Designing a nanobody against holo-[acyl-carrier-protein] synthase

The target is holo-[acyl-carrier-protein] synthase, the enzyme that attaches a phosphopantetheine arm to acyl carrier protein. The site is a largely helical surface bordered by loops and strands.

Target sequence: MIVGLGTDIVEIERIEQKVPQAGDHEALAKCRLAKRVLTESEMAIFVASSKPGRYLAKRFAAKEAAAKALGTGIGRGVSFQHIEISNDANGAPQVNFSGGAAERLALLSGVRGHLSIADEKHYATATVILES

Starting nanobody: QVQLQESGGGLVQAGGSLRLSCAASGSTSRIKLMGWYRQAPGKEREFVAGILRVGFTAYADSVKGRFTISRDNDTVYLQMNSLKPEDTAVYYCAAIVEDEALSGEHIVYWGQGTQVTVSS

Structure prediction before any mutation:
């Protein structure tokens, strides 16, 4: 049963202008927007990325979509740190919830999320479906 | 394709040390990041430490100052000192390769995991 649905779209250039150049590992590790949005696991990947601005934009869109699916948006006890996006051996993105996001998911009787991310030259979009 | 072989897990008393190792084989030249994740029973898998080929390292706050990640070619080591019962978990080696066809996306290869148990 679907217990939540959320979508978000982000302009990639707005994110990229706040992100240091690829390869500048120390500057990337200190990026304030990345530290706010990304978990420690995601931050490690961001620092290693050949396109860190696009990576961050996709995670930002995905987490906004996930928070909308939870019915709260970011806020009301749900933070970016409670939502983690990982990839399997085929590159498929997966969403995992912790803290306040996991609590909110449980209130919806949800057990898992499904995530799809798409991007073009200027935009990234994400859709999250929560199921019981 | 990348294959990962972990070793070094086991049972240790609180305050003790263990050293994990992970050997990567296969298409290893494309690996951007190698690292360690852990999963305790009933919890989500969490990041522990990562290392880039150029030697840049990152650590989870919960292990900083106690764990040290290092790399020798395609083998990665995790020295775990001052172990606590809350460090008990299955530890997974991970290798991250960027997917050139999907700009900014990546593929994660996982090892089979090695159990670390810290008794009080």
């Amino acid at each position: 049963m679907i217990v939540g649905l959320g979508t978000d779209i982000v302009e990639i250039e707005r994110i990229e202008q706040k992100v240091p150049q690829a390869g500048d590992h120390e500057a990337l590790a200190k990026c304030r927007l990345a530290k706010r949005v990304l978990t420690e696991s995601e931050m490690a990947i961001f620092v290693a990325s050949s396109k860190p601005g696009r990576y961050l934009a996709k995670r930002f869109a995905a987490k906004e979509a996930a928070a909308k699916a939870l019915g709260t948006g970011i806020g009301r006890g749900v933070s970016f740190q409670h939502i983690e996006i990982s990839n399997d051996a085929n590159g498929a993105p997966q969403v995992n919830f912790s803290g306040g996001a996991a609590e909110r998911l449980a209130l919806l009787s949800g057990v898992r999320g499904h995530l799809s991310i798409a991007d073009e030259k200027h935009y990234a979009t994400a859709t999250v479906i929560l199921e019981s | 394709q990348v294959q990962l072989q972990e070793s070094g897990g086991g049972l240790v008393q609180a305050g003790g040390s263990l050293r994990l190792s992970c050997a990567a084989s296969g298409s290893t030249s494309r690996i951007k990041l190698m690292g360690w994740y852990r999963q305790a029973p009933g919890k989500e898998r969490e990041f522990v430490a990562g290392i880039l080929r150029v030697g840049f390292t990152a650590y989870a706050d919960s292990v900083k100052g106690r764990f040290t990640i290092s790399r020798d070619n395609d083998t990665v080591y995790l020295q775990m000192n001052s172990l606590k019962p809350e460090d008990t978990a299955v530890y997974y080696c991970a290798a991250i390769v960027e997917d050139e066809a999907l700009s900014g996306e990546h593929i994660v290869y996982w090892g089979q995991g090695t159990q670390v148990t810290v008794s009080s």

All structures are predictions, and each change in binding is a computer model's assessment of them rather than a measurement. Residues are numbered sequentially along each chain, not by an antibody scheme. Each candidate is made from and compared with the baseline, the best design so far.

1. The binder's Leu33, in CDR1, rests against the target's Ala44 and Ile45. What does L33A do? The candidate is predicted to bind far more weakly and is dropped. No reliable pose emerges, but alanine is probably too short to cover this hydrophobic patch.

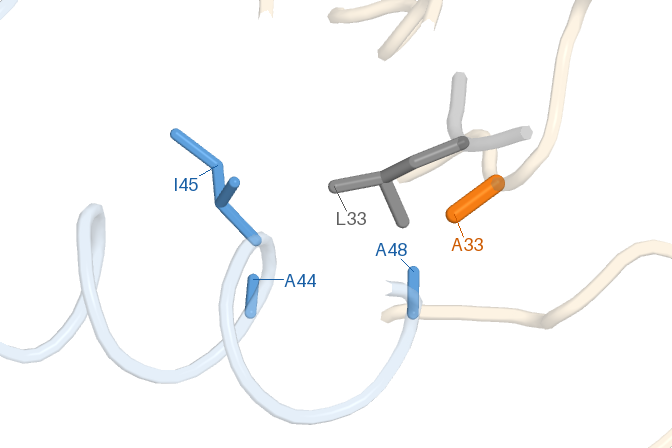
L33A beside target Ala44, Ile45 and Ala48, with the old side chain gray, the new one orange and the target's residues blue. Here and below, any dashes link polar atoms that lie close in one sampled model; the text counts only contacts that most of the models share.

2. What if L33W puts a larger side chain against the same target pair, Ala44 and Ile45? Predicted binding is weaker, so leucine stays. Tryptophan touches Ala44 but loses Ile45, suggesting that shape matters here as well as hydrophobicity.

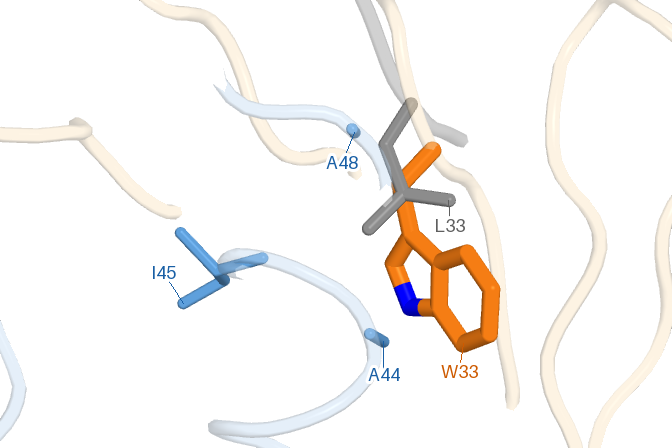
L33W with target Ala44, Ile45 and Ala48.

3. Val108, in CDR3, only grazes the target's Asn87. How does V108H fare? It is predicted to bind about as tightly as the baseline and is not kept. His108 settles against Asn87 while the binder's His106 loses its packing and hydrogen bond there, so gain and loss may cancel.

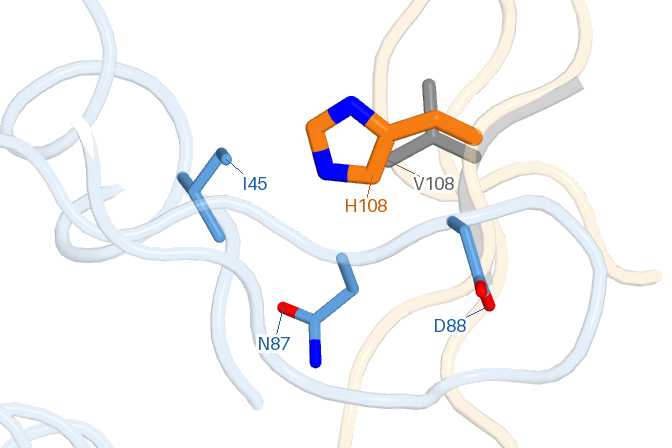
V108H with target Ile45, Asn87 and Asp88.

4. Gly104, in CDR3, makes faint contact with the target's Lys51, Tyr55 and Lys58. What follows from G104Y? This candidate is predicted to bind far more tightly and becomes the baseline. Tyr104 lies against Lys51, whose long hydrocarbon stem suits an aromatic ring. Hydrogen bonds also appear from binder Lys32 to target Ser50, binder Ser103 to target Asp119, and the binder's His106 backbone to target Asn87. Replacing flexible glycine may steady the loop while adding contact surface.

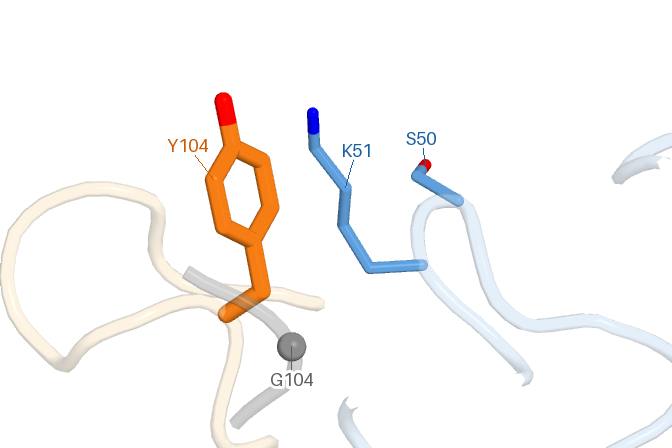
G104Y with target Ser50 and Lys51.

5. In CDR3, Ile96 leans on the target's Ile45, while Val108 now has no lasting target contact. What do I96H and V108T do together? The pair is predicted to bind more tightly, and both mutations join the baseline. His96 still meets Ile45, Thr108 brushes target Asn87, Asp88 and Ala89, and the binder's His106 loses its backbone bond to Asn87. These contacts do not explain the gain, and neither mutation can be credited alone.

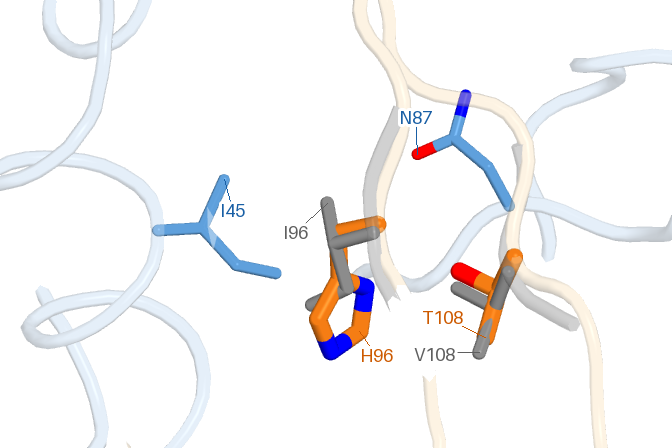
I96H and V108T with target Ile45 and Asn87.

6. In CDR1, Lys32 touches the target's Ala48 and hydrogen-bonds to its Ser50, while Leu33 covers its Ala44 and Ile45. What comes of K32A with L33V? Weaker binding is predicted, and the baseline stands. Ala32 hardly reaches Ala48 and loses the Ser50 bond. Val33 keeps both partners, but framework Tyr37 loses target Ser41 and framework Phe47 loses Ala44. Either shortened side chain could be responsible.

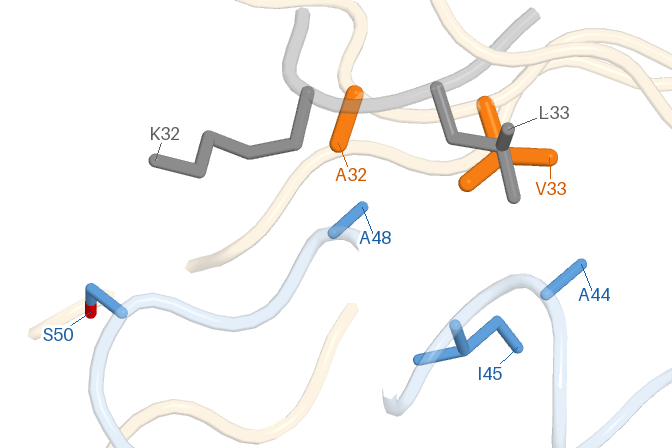
K32A and L33V with target Ala44, Ile45, Ala48 and Ser50.

7. Phe56, in CDR2, spans the target's His25, Glu26, Ala29 and Val47. How does F56I compare? It is predicted to bind more weakly and is set aside. Ile56 retains only His25, so the broad ring seems to bridge this patch in a way the smaller, branched chain cannot.

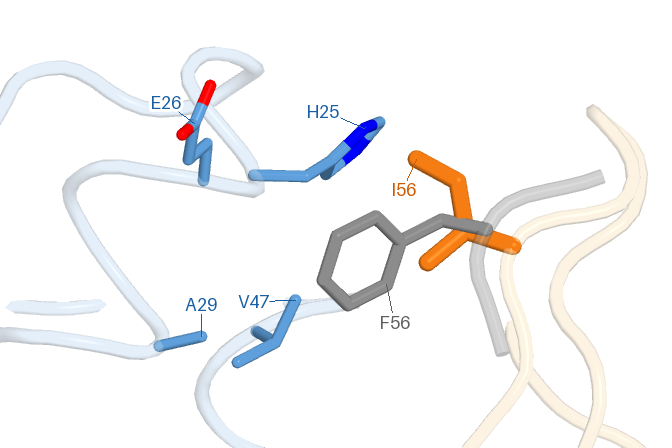
F56I with target His25, Glu26, Ala29 and Val47.

8. What does L33V do alone, at the binder's contact with target Ala44 and Ile45? The model has it binding more weakly, and Leu33 remains. Valine touches both residues, but binder Tyr37, Phe47 and Leu52 lose contacts with target Ser41, Ala44 and His25, respectively. CDR2 gains other packing, apparently too little to compensate. The shorter chain may shift how the nanobody sits, which could also account for candidate 6.

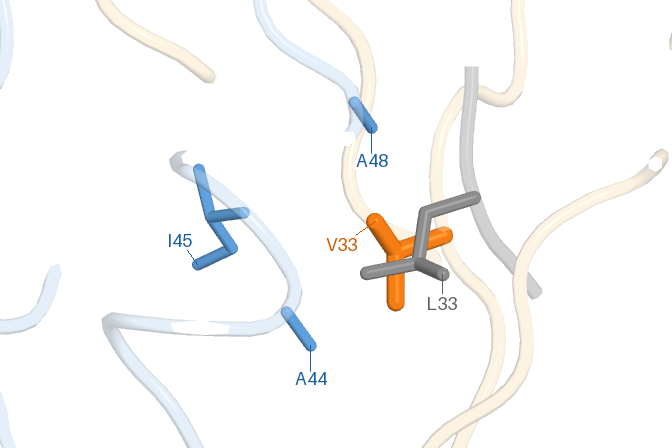
L33V with target Ala44, Ile45 and Ala48.

9. The binder's Lys32 contacts target Ala48 and Ser50. Its His106, in CDR3, sits against target Ile45 and Asn87, hydrogen-bonding to the latter. What happens with K32T and H106L? The candidate is predicted to bind far more weakly, and neither mutation is kept. Thr32 merely skims Ala48, while Leu106 keeps both neighbors and bonds to Asn87 through its backbone. Binder Ser103 loses its bond to target Asp119, and binder Glu105 its salt bridge to target Arg59. The lost polar contacts probably matter, but the two mutations' effects cannot be separated.

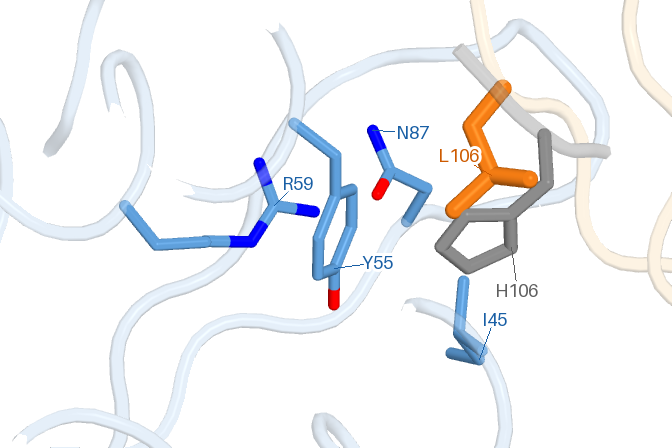
H106L with target Ile45, Tyr55, Arg59 and Asn87.

10. Binder Leu33 still lies on target Ala44 and Ile45. What does L33A do in the present baseline? Again the predicted binding is far weaker, and the candidate is dropped. Ala33 loses both partners and only grazes target Ala48, and framework Asp61 loses its backbone bond to target Glu40. The CDR3 changes apparently do not make leucine's packing dispensable.

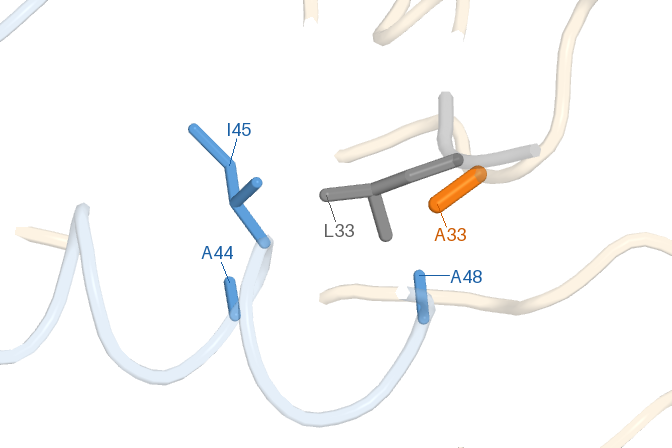
L33A with target Ala44, Ile45 and Ala48.

11. Leu102, in CDR3, lightly touches the target's Lys58, Asn90 and Gly91. What is the effect of L102R? It is predicted to bind more weakly, leaving the baseline unchanged. Arg102 finds no stable partner, and binder Glu105 loses its salt bridges to target Lys58 and Arg59 and its bond to Asn87. A positive charge near this basic patch may displace the loop.

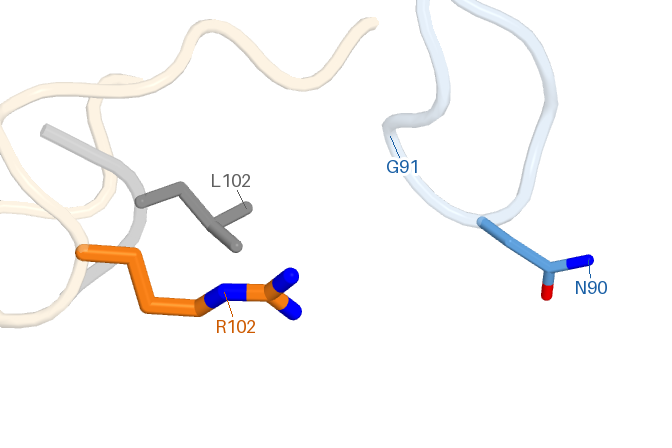
L102R with target Asn90 and Gly91.

12. Binder His106 contacts target Ile45 and hydrogen-bonds to target Asn87. How does H106F fare? Tighter binding is predicted, and this becomes the baseline. Phe106 gives up Asn87 and lies across target Ile45, Ala48 and Ser49, while binder Lys32 gains a bond to the Ala48 backbone. Covering this mostly nonpolar surface seems worth more than the lost hydrogen bond.

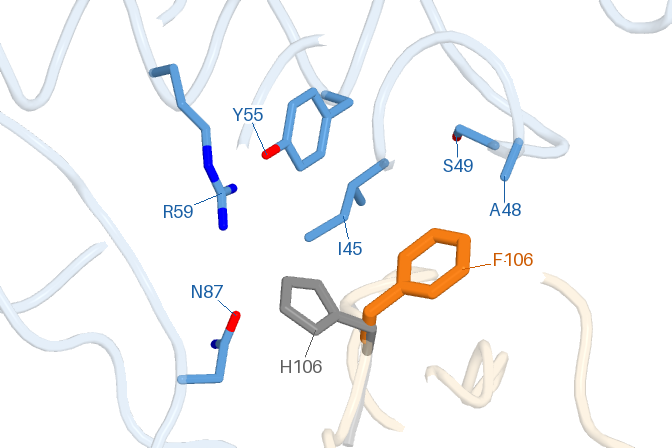
H106F with target Ile45, Ala48, Ser49, Tyr55, Arg59 and Asn87.

13. With binder Phe106 on target Ile45, Ala48 and Ser49, what does F106R do? The candidate is predicted to bind far more weakly, so phenylalanine stays. Arg106 meets target Ile45 and Tyr55 but comes close to the target's Arg59. Charge repulsion and lost ring packing likely outweigh the gains elsewhere, including a salt bridge from binder Glu100 to target Lys51.

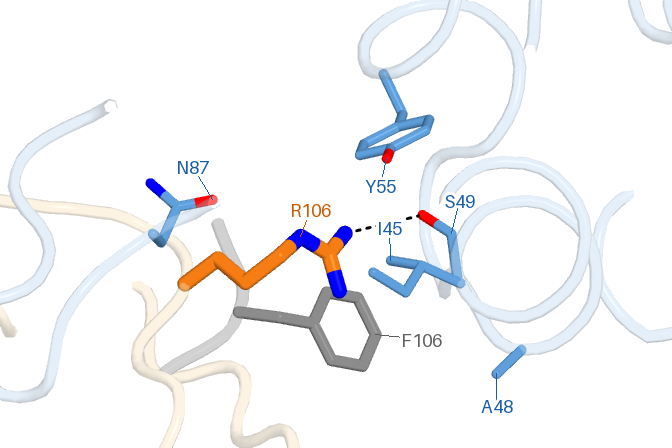
F106R with target Ile45, Ala48, Ser49, Tyr55 and Asn87.

14. Ile107, in CDR3, just reaches the target's Ala89 and Gly91. What does I107Q bring? Predicted binding is essentially unchanged, and the baseline stands. Gln107 packs against Ala89 and bonds to its backbone, and binder Thr108 gains bonds to the target backbone from Asn87 to Ala89. These may simply replace bonds to water.

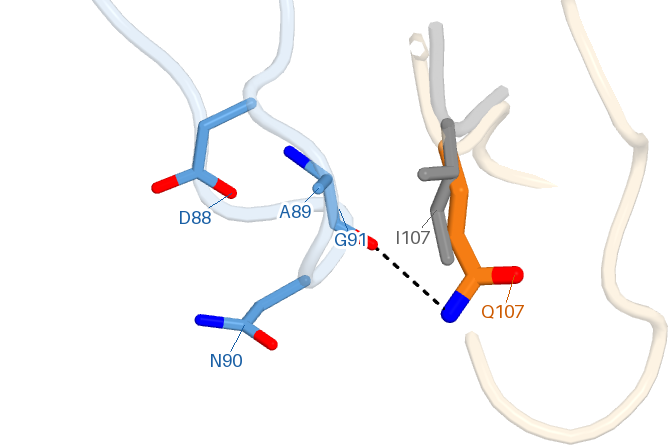
I107Q with target Asp88, Ala89, Asn90 and Gly91.

15. Binder Leu33 covers target Ala44 and Ile45, and Leu52, in CDR2, covers target His25, Val47 and Ala48. What results from L33F with L52N? The pair is predicted to bind far more weakly and is discarded. Phe33 adds contact with target Ser41, while Asn52 touches Ala44 and Ala48 and bonds to the Ala44 backbone. Framework Tyr37 loses its Ser41 bond, and framework Phe47 loses target Glu40 and Ala44. Crowding at position 33, lost hydrophobic cover at 52, or both could explain the result.

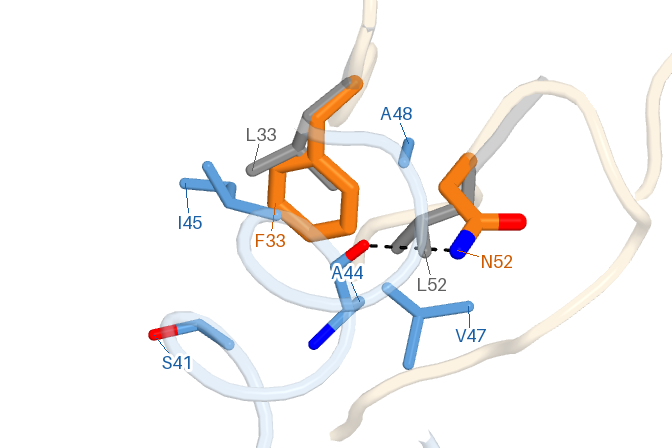
L33F and L52N with target Ser41, Ala44, Ile45, Val47 and Ala48, the old binder laid onto the new pose.

16. Binder Tyr104 rests on target Lys51. How does Y104D compare? It is predicted to bind more weakly, and tyrosine is retained. Asp104 still touches Lys51 and forms a salt bridge with it, but binder Lys32 loses its bond to the target's Ala48 backbone. The charge pair probably fails to repay the loss of the ring and the cost of shedding water.

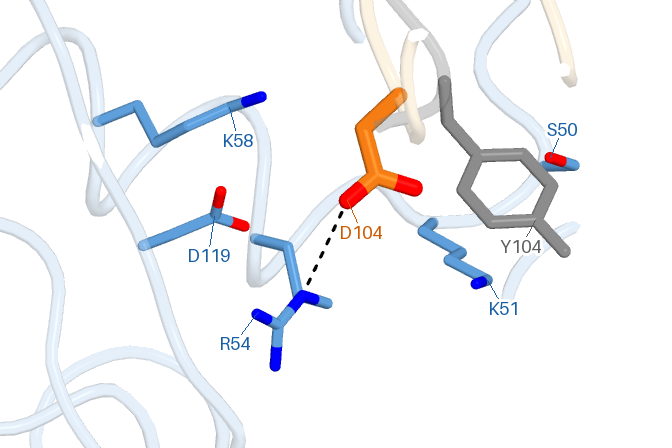
Y104D with target Ser50, Lys51, Arg54, Lys58 and Asp119.

The best design is candidate 12, carrying I96H, G104Y, H106F and V108T. It is predicted to bind far more tightly than the starting nanobody, with a confidently modelled interface.

Final sequence: QVQLQESGGGLVQAGGSLRLSCAASGSTSRIKLMGWYRQAPGKEREFVAGILRVGFTAYADSVKGRFTISRDNDTVYLQMNSLKPEDTAVYYCAAHVEDEALSYEFITYWGQGTQVTVSS

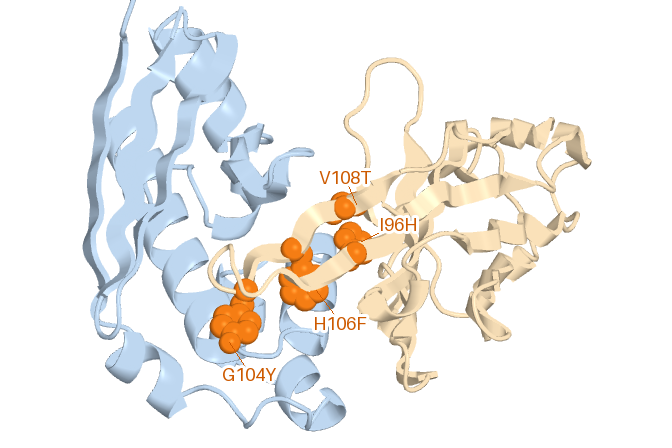
The final complex, with the target pale blue, the binder pale orange and side chains that differ from the start as orange spheres.

The predictions favor well-fitted hydrophobic cover around the target's Ala44, Ile45 and Ala48. On the binder, this means leucine at 33 and phenylalanine at 106, with Phe56 and Leu52 reaching toward target His25, although Leu52 is never changed alone. Tyrosine at 104 suits target Lys51 better than glycine or aspartate does, and His96 and Thr108 are favored as a pair. Polar contacts surround this core: binder Lys32 and Glu98 with target Ser50, Tyr37 with target Ser41, and Glu105 with target Lys58 and Arg59. The predictions argue against shrinking or enlarging binder residue 33, removing the rings at 56 and 104, and placing arginine at 102 or 106, near the target's basic patch.